# Fitting a nanobody to the helical face of a ComN-like regulator

The chemical problem at this site is how to cover exposed aromatic and aliphatic side chains while accommodating the polar and charged groups beside them. The target is a ComN-like post-transcriptional regulator from Bacillaceae, and the binder is a nanobody. All structures and outcomes here are computed rather than measured, so real binding may differ.

Target sequence: MTAHPYERWHSTLYPFLVSKMEELQLLGYPEATTAEVWSYLLHKKWKKPKEDVFLHQLVQDVMSVSVSGYMTFLTVEAYKAPAFDLKGLT

Starting nanobody: QVQLQESGGGLVQAGGSLRLSCAASGSLFSNDILGWYRQAPGKQRELVAAIISPSFKAYANSVKGRFTISRDNAANTVYLQMNSLKPEDTAVYYCNVLRDESSEGPDAYWGQGTQVTVSS

Structure prediction before any mutation:
């Protein structure tokens, strides 16, 4: 489990994560959390992180998170969460 | 180094308007993230609005539709237009610049703050 290279930006980006979480909550997703927004960014938007990234680019990425992209991600993760265990199926 | 000075705060009745200004002593770069934060007594400082460019702005949900952030790079100034003010908007408002420094990571520059008090 290698840490994502952008993990070091979490504290700097946190106020923007809160703002985005609140936007999603207003749009009808009251269970949205900063942790879920962060997970979406790390695993989807920043799946292939750049070595020469600038802070304003990361802030723009957070501000640009769409409801549809976020909800698609959560839907895919929900299917993974009830983990399909082939060994348990016999 | 950037020094920031807020102005335009004060006492206003609920439903009123104020315009905050933040003058920078040095040049503002086009890729600086400019922001307004606020802190009410007993609460943590929170983001109110941020701007990178006219097409990249963020607002706290509690202020969307009422507040507008803008920047004037020629004047080295950031503005916050606050309309339809509510008592809940009462706080010290701080100007902020986040600047990506290539060798040491990002620098945050803060103003001294300006008091906004909204009476009912």
């Amino acid at each position: 489990m290698t840490a994502h290279p952008y993990e070091r930006w979490h504290s700097t980006l946190y106020p923007f994560l809160v703002s985005k979480m609140e936007e999603l909550q207003l749009l009808g997703y009251p269970e949205a959390t900063t942790a879920e927004v962060w997970s979406y960014l790390l695993h989807k938007k920043w799946k292939k992180p750049k070595e020469d990234v600038f802070l304003h680019q990361l802030v723009q990425d957070v501000m640009s998170v769409s409801v549809s992209g976020y909800m698609t991600f959560l839907t895919v993760e929900a299917y993974k969460a009830p983990a399909f265990d082939l060994k348990g199926l016999t | 180094q950037v020094q920031l000075q807020e102005s335009g705060g004060g006492l206003v009745q609920a439903g009123g308007s104020l315009r905050l200004s933040c003058a920078a002593s040095g040049s503002l770069f086009s890729n600086d993230i400019l922001g307004w934060y606020r802190q009410a007594p007993g609460k943590q400082r929170e983001l109110v609005a941020a701007i990178i460019s006219p097409s990249f702005k963020a607002y706290a949900n509690s202020v969307k539709g009422r507040f507008t952030i803008s920047r004037d790079n020629a004047a080295n100034t950031v503005y916050l237009q606050m309309n339809s003010l509510k008592p809940e908007d009462t706080a010290v408002y701080y100007c902020n610049v986040l600047r990506d420094e290539s060798s040491e990571g990002p620098d945050a520059y803060w103003g001294q703050g300006t008091q906004v008090t909204v009476s009912s």

Numbering is sequential along each chain, not by an antibody scheme. The target's helices present hydrophobic W9, P15, F16, L55, V59 and M63 alongside S19, E22, E23, H56 and Q60. All edits are in the binder, and each mutant is built from and compared with the working design, meaning the best so far.

## The loops across the helical face

The first mutant changes N to L at position 31 in CDR1, plus L to W at 98 and P to F at 106 in CDR3. Relative to the starting design, it is predicted to bind far worse. Originally, N31 rests on target H56, L98 on target F16, and P106 on target W9, T12 and L55. The mutant cannot be placed reliably, perhaps because two new aromatic groups crowd this patch.

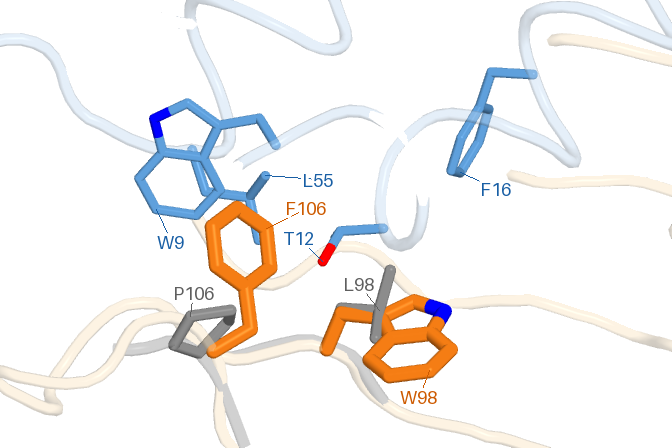
P to F at 106 and L to W at 98 are overlaid on the earlier pose, with old side chains gray, new ones orange, and target W9, T12, F16 and L55 blue. Here and below, any dashes link polar atoms that lie close in one sampled model; the description keeps to bonds found in a majority of the models.

In CDR2, a mutant with F to D at position 56, K to Y at 57 and Y to S at 59 is predicted to perform worse than the working design. D56 keeps the contact with target Q60 and adds a hydrogen bond, while 57 and 59 still only graze the target. However, binder E46 comes close to target E22, and binder N61 loses its hydrogen bond to that residue's backbone. Those costs may outweigh the new bond.

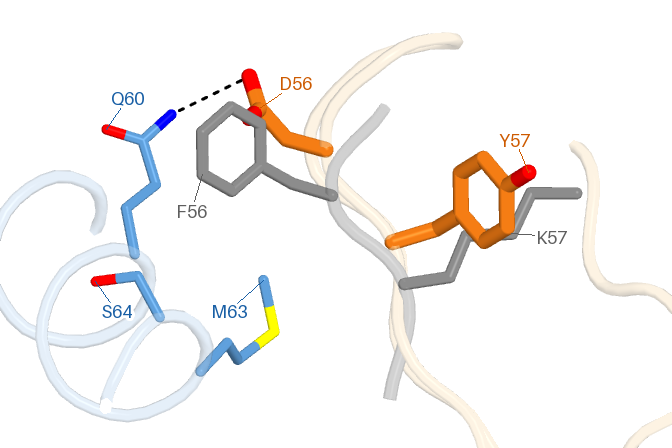
F to D at 56 and K to Y at 57 appear with target Q60, M63 and S64.

In CDR3, changing D to S at position 100 and S to I at 103 has a positive predicted effect on binding. S100 stays against target L55 but gives up aspartate's hydrogen bond to its backbone. Position 103, previously without a steady partner, now brushes target W9, E51 and V53. Removing a charge beside leucine may make burial cheaper, though neither edit is isolated. Both are carried forward.

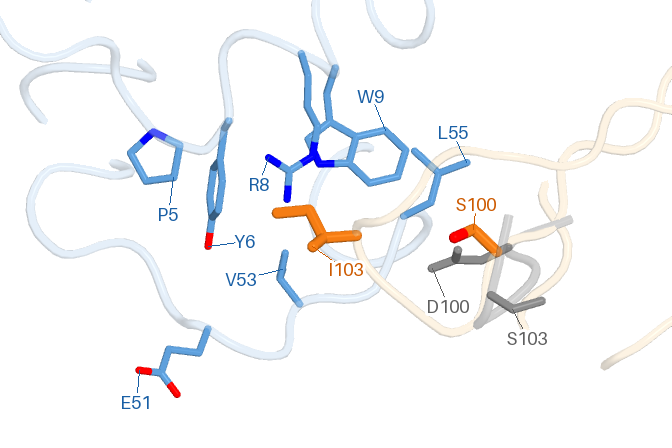
D to S at 100 and S to I at 103 appear with target W9, E51, V53 and L55.

## CDR2 and the surface around target S19 and M63

With F to M at position 56 and Y to H at 59, the binder is expected to underperform the working design by a wide margin. Beforehand, F56 lies against target Q60 and M63, and the Y59 backbone hydrogen-bonds to target S19. Afterwards, no dependable arrangement emerges. Histidine retains that backbone, so altered side-chain packing or loop shape is a plausible cause.

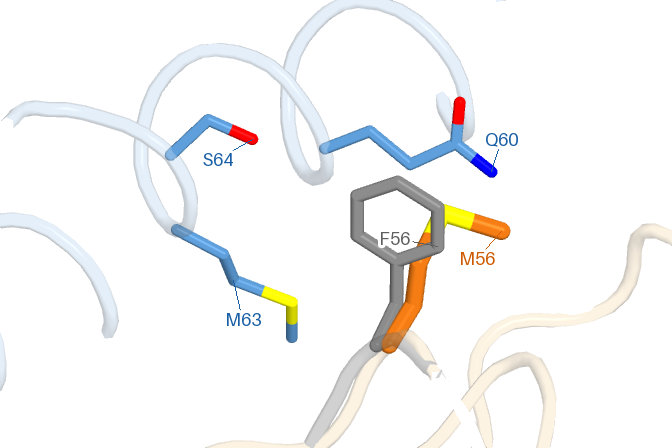
F to M at 56 is overlaid on the earlier pose beside target Q60, M63 and S64.

The combination of A to Q at position 58 and I to Q at 103 is predicted to enhance affinity. A58 touches only target M63. Glutamine keeps that contact, reaches target S19, and hydrogen-bonds to both S19 and the backbone of target F16. Its amide seems well suited to this partly polar spot, though the credit may be shared. Position 103 remains peripheral, now skimming target R8, D52 and V53, and binder N61 loses a backbone hydrogen bond to target E22. Both edits join the working design.

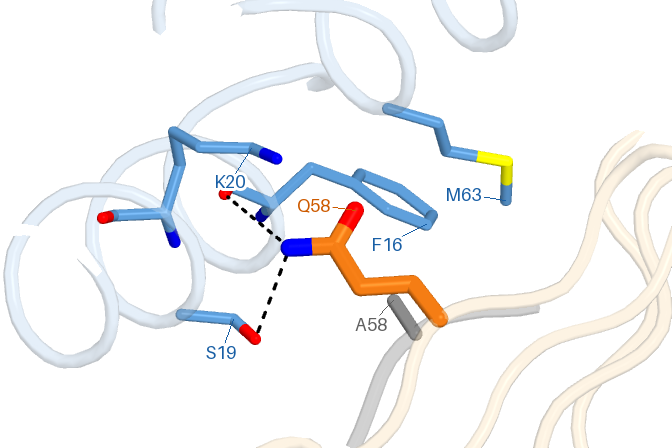
A to Q at 58 appears with target F16, S19, K20 and M63.

## The patch around target F16 and L55, and its rim

Changing I to W at position 33 and P to V at 106 is expected to leave the nanobody much less able to bind. I33 sits among target F16, L55, H56 and V59, while P106 covers target W9, T12 and L55. The mutant has no trustworthy fit, and an indole may simply be too large for the space isoleucine fills.

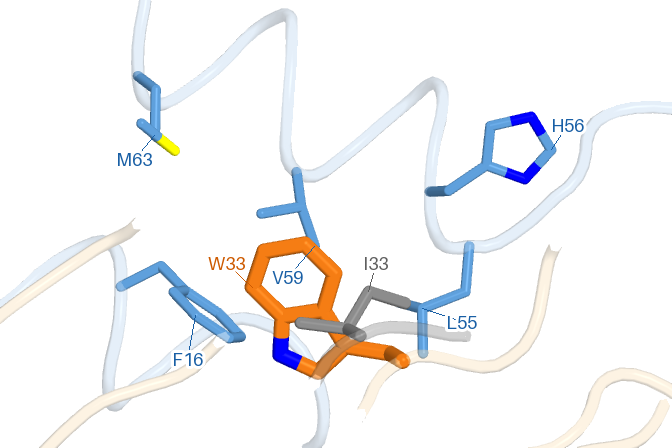
I to W at 33 appears among target F16, L55, H56 and V59.

A mutant with F to Y at position 56 and P to R at 106 is predicted to bind far worse than the working design. The old contacts, F56 with target Q60 and P106 with the target's W9 patch, give way to an uncertain placement. Arginine brings charge to a largely nonpolar surface and removes proline's backbone restraint, but the tyrosine hydroxyl could also matter.

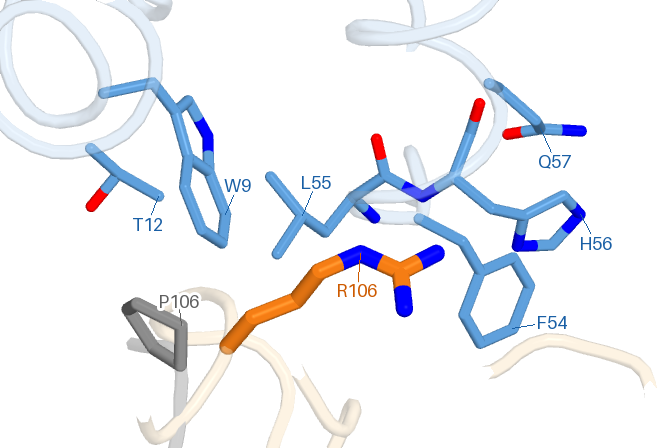
P to R at 106 is overlaid on the earlier pose near target W9, T12, F54 and L55.

The mutant combining N to L at position 31, I to L at 33 and S to V at 100 performs far worse in the prediction. The original residues together cover target F16, L55, H56 and V59, and their replacements find no convincing position there. Added hydrophobicity is apparently insufficient, and shape may matter, since even leucine and isoleucine branch at different carbons.

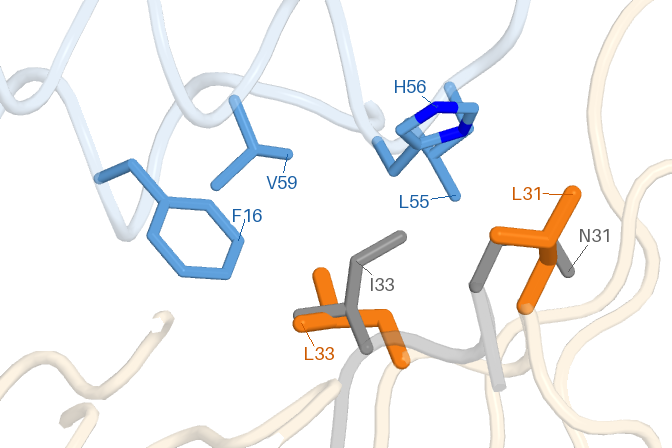
I to L at 33 and N to L at 31 appear with target F16, L55, H56 and V59.

The computed effect of I to T at position 33 with S to F at 100 is strongly negative. Threonine introduces a hydroxyl where I33 meets target F16 and V59, and phenylalanine adds a ring where little S100 meets target L55. Either could disrupt packing, but the modelled complex is too uncertain to show which.

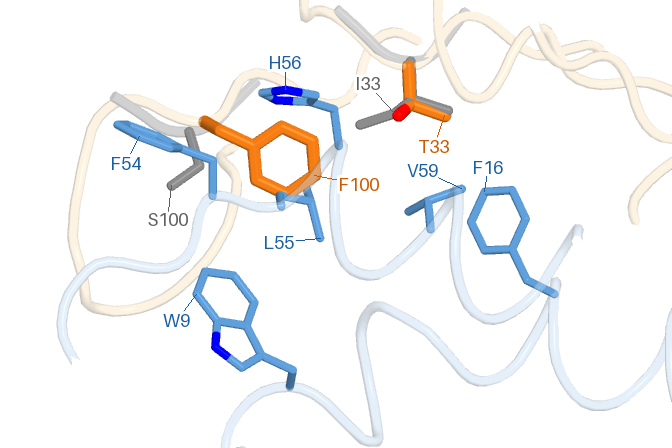
I to T at 33 and S to F at 100 are overlaid on the earlier pose near target W9, F16, L55 and V59.

With F to P at position 56 and Q to F at 103, the binder is expected to fall short of the working design. P56 retains target Q60 and adds target M63, while F103 loses glutamine's light contacts. Binder Q58 also loses its hydrogen bond to the target F16 backbone, suggesting that proline may shift CDR2.

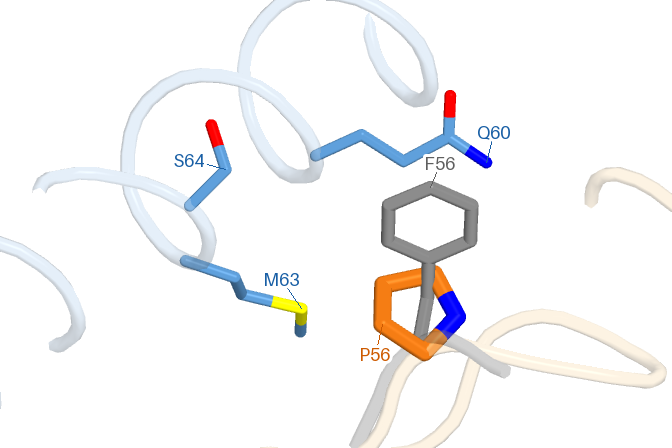
F to P at 56 appears with target Q60, M63 and S64.

Together, N to D at position 31, F to Y at 56 and P to D at 106 are predicted to lower affinity sharply. The original residues meet target H56, Q60 and the W9 patch respectively, and the mutant yields no reliable contacts to compare. Burying a carboxylate against target W9 and L55 is one plausible penalty.

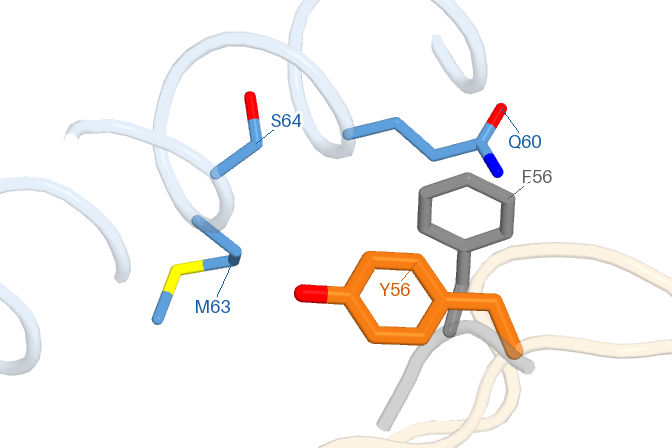
F to Y at 56 appears beside target Q60, M63 and S64.

Changing N to Y at position 31 and K to A at 57 is expected to leave the binder less able to bind. Tyrosine rests on target H56 just as asparagine does, and alanine loses lysine's glancing touch on target M63. These small differences do not explain the decline.

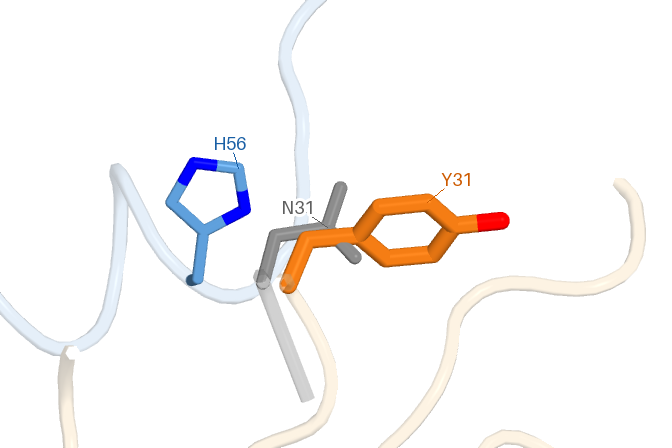
N to Y at 31 appears next to target H56.

A mutant with I to G at position 33, I to R at 52 and G to D at 105 is predicted to bind far worse than the working design. Glycine removes the side chain covering target F16 and V59. Arginine puts charge where I52 meets target H56, V59, Q60 and M63, and aspartate replaces a glycine that grazes target W9. No credible complex results, plausibly because so much nonpolar packing disappears.

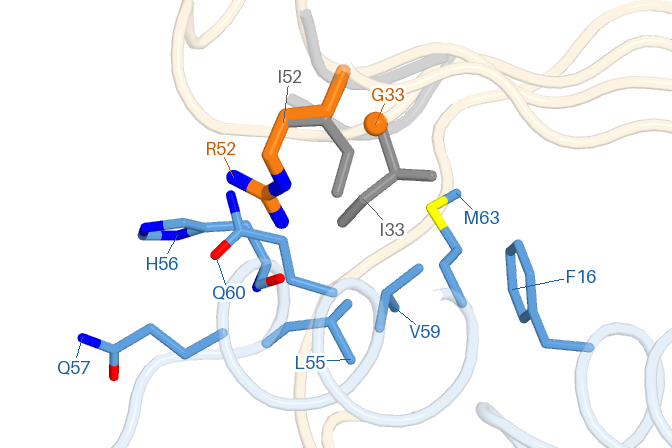
I to R at 52 and I to G at 33 are overlaid on the earlier pose near target F16, H56, V59, Q60 and M63.

The mutant with Q to A at position 58 and P to V at 106 is predicted to perform on par with the working design, and is not adopted. A58 keeps only target M63, and V106 keeps target W9 and L55 but loses T12. Binder I52 loses target M63, while binder N61 regains its backbone hydrogen bond to target E22, possibly compensating. So Q58 looks dispensable in this setting, and the tolerance of valine points to W33 as the likelier problem in their earlier pairing.

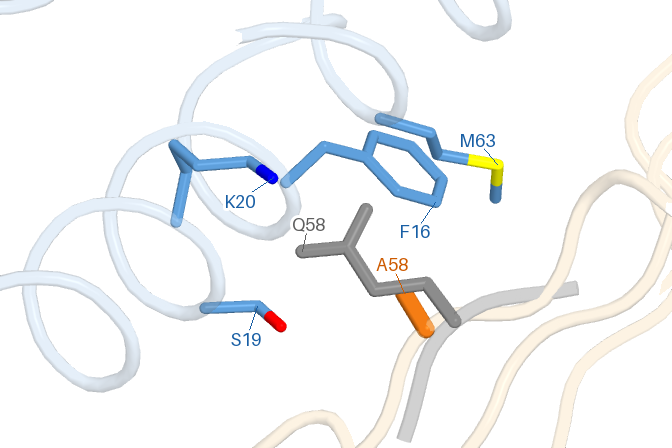
Q to A at 58 appears with target F16, S19, K20 and M63.

The predicted effect of A to L at position 50 with S to Y at 100 is strongly negative. A50 in CDR2 sits against target F16, and S100 against target L55. Enlarging both leaves the binding geometry unresolved, suggesting that at least one site has little spare room.

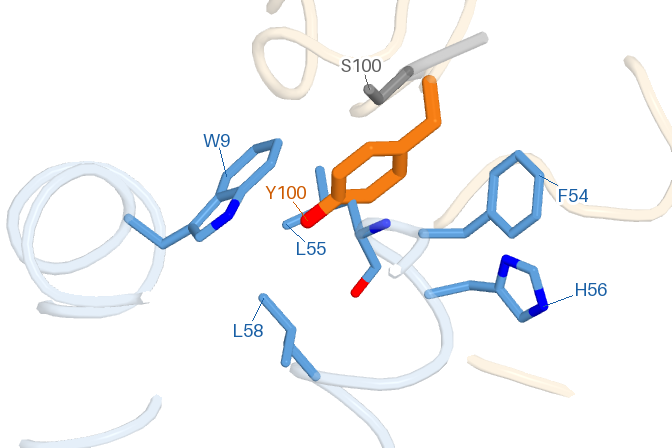
S to Y at 100 is overlaid on the earlier pose near target W9, F54, L55 and H56.

## Along the helix bearing target H56 and Q60

With I to L at position 52 and F to T at 56, the binder is expected to trail the working design badly. L52 keeps target V59 and Q60 but loses H56 and M63, and T56 hardly reaches target Q60. Binder N31 also loses target H56, I33 loses target F16, and Q58 loses its bond to that residue's backbone. Altered CDR2 packing seems to unsettle neighbouring contacts.

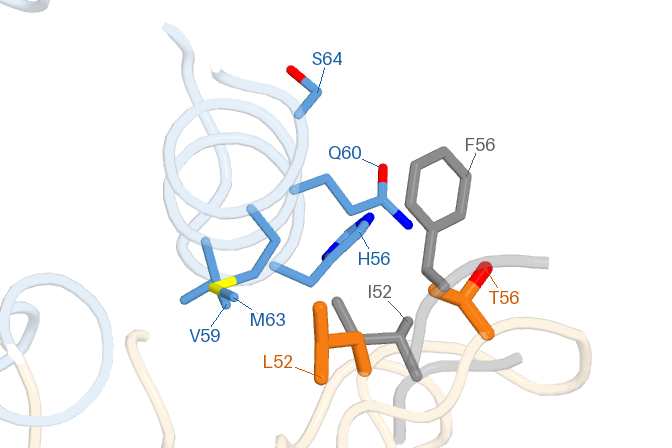
I to L at 52 and F to T at 56 appear with target H56, V59, Q60 and M63.

The combination of N to R at position 31, I to V at 33 and K to T at 57 is predicted to enhance affinity. R31 keeps target H56 and also reaches F54 in a target loop. V33 gives up target L55 but retains F16, H56 and V59, while T57 still only skims target M63. Arginine's reach may help, and valine preserves a nonpolar, beta-branched shape, but the contributions cannot be separated. All three are carried forward.

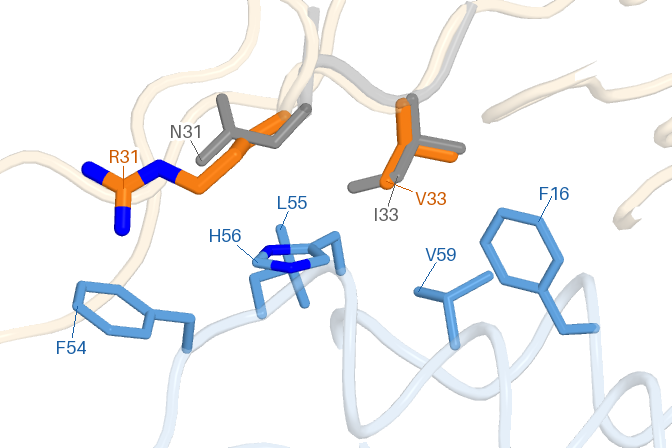
I to V at 33 and N to R at 31 appear with target F16, F54, L55, H56 and V59.

Changing I to V at position 52 and S to T at 53 is expected to leave the nanobody about as able to bind. V52 loses target V59 but holds H56, Q60 and M63, and position 53 gains a faint contact with target Q60. Beta-branching may preserve the fit at 52. The working design stays unchanged.

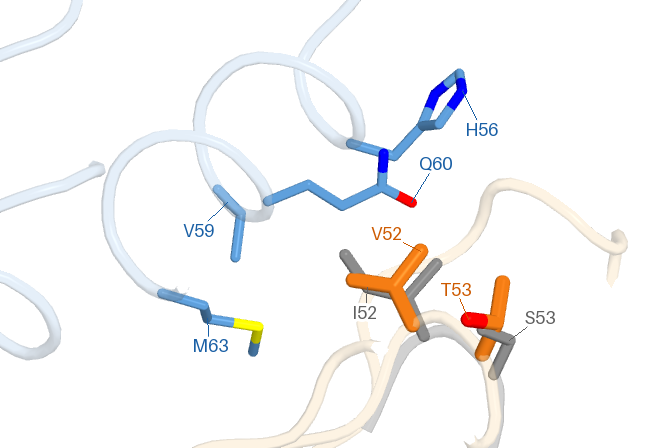
I to V at 52 and S to T at 53 appear with target H56, V59, Q60 and M63.

## The whole interface

The best design carries R31, V33, T57, Q58, S100 and Q103. It is predicted to bind far better than the start, with moderate confidence in the modelled interface.

Final nanobody: QVQLQESGGGLVQAGGSLRLSCAASGSLFSRDVLGWYRQAPGKQRELVAAIISPSFTQYANSVKGRFTISRDNAANTVYLQMNSLKPEDTAVYYCNVLRSESQEGPDAYWGQGTQVTVSS

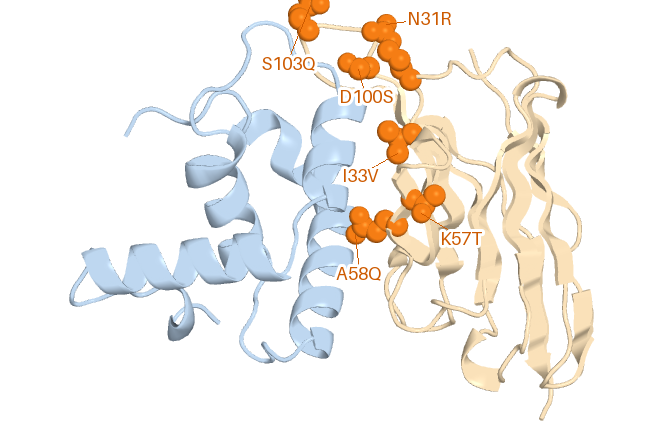
The final complex shows the target in pale blue and the binder in pale orange, with side chains that differ from the start as orange spheres.

The predictions favor a compact nonpolar centre. Binder positions 33 and 52 suit isoleucine or valine against the target helix bearing H56, while binder L47, A50 and L98 cover target F16. Serine at 100 fits beside target L55, and proline or valine at 106 beside target W9. Phenylalanine is the safest choice at 56, since every mutant replacing it fares worse, although always alongside other edits.

Around that centre, the predictions favor polar side chains with reach: R31 on target F54 and H56, Q58 at target S19, and the unedited framework K64 in a salt bridge with target E23. Binder Q103 adds a backbone hydrogen bond to target R8. They argue against extra bulk at 33, 50, 98 or 100, charge at 52 or 106, and glycine, threonine or leucine at 33. These cautions come from combined edits, but together they suggest that this face rewards a close fit more than added hydrophobic surface.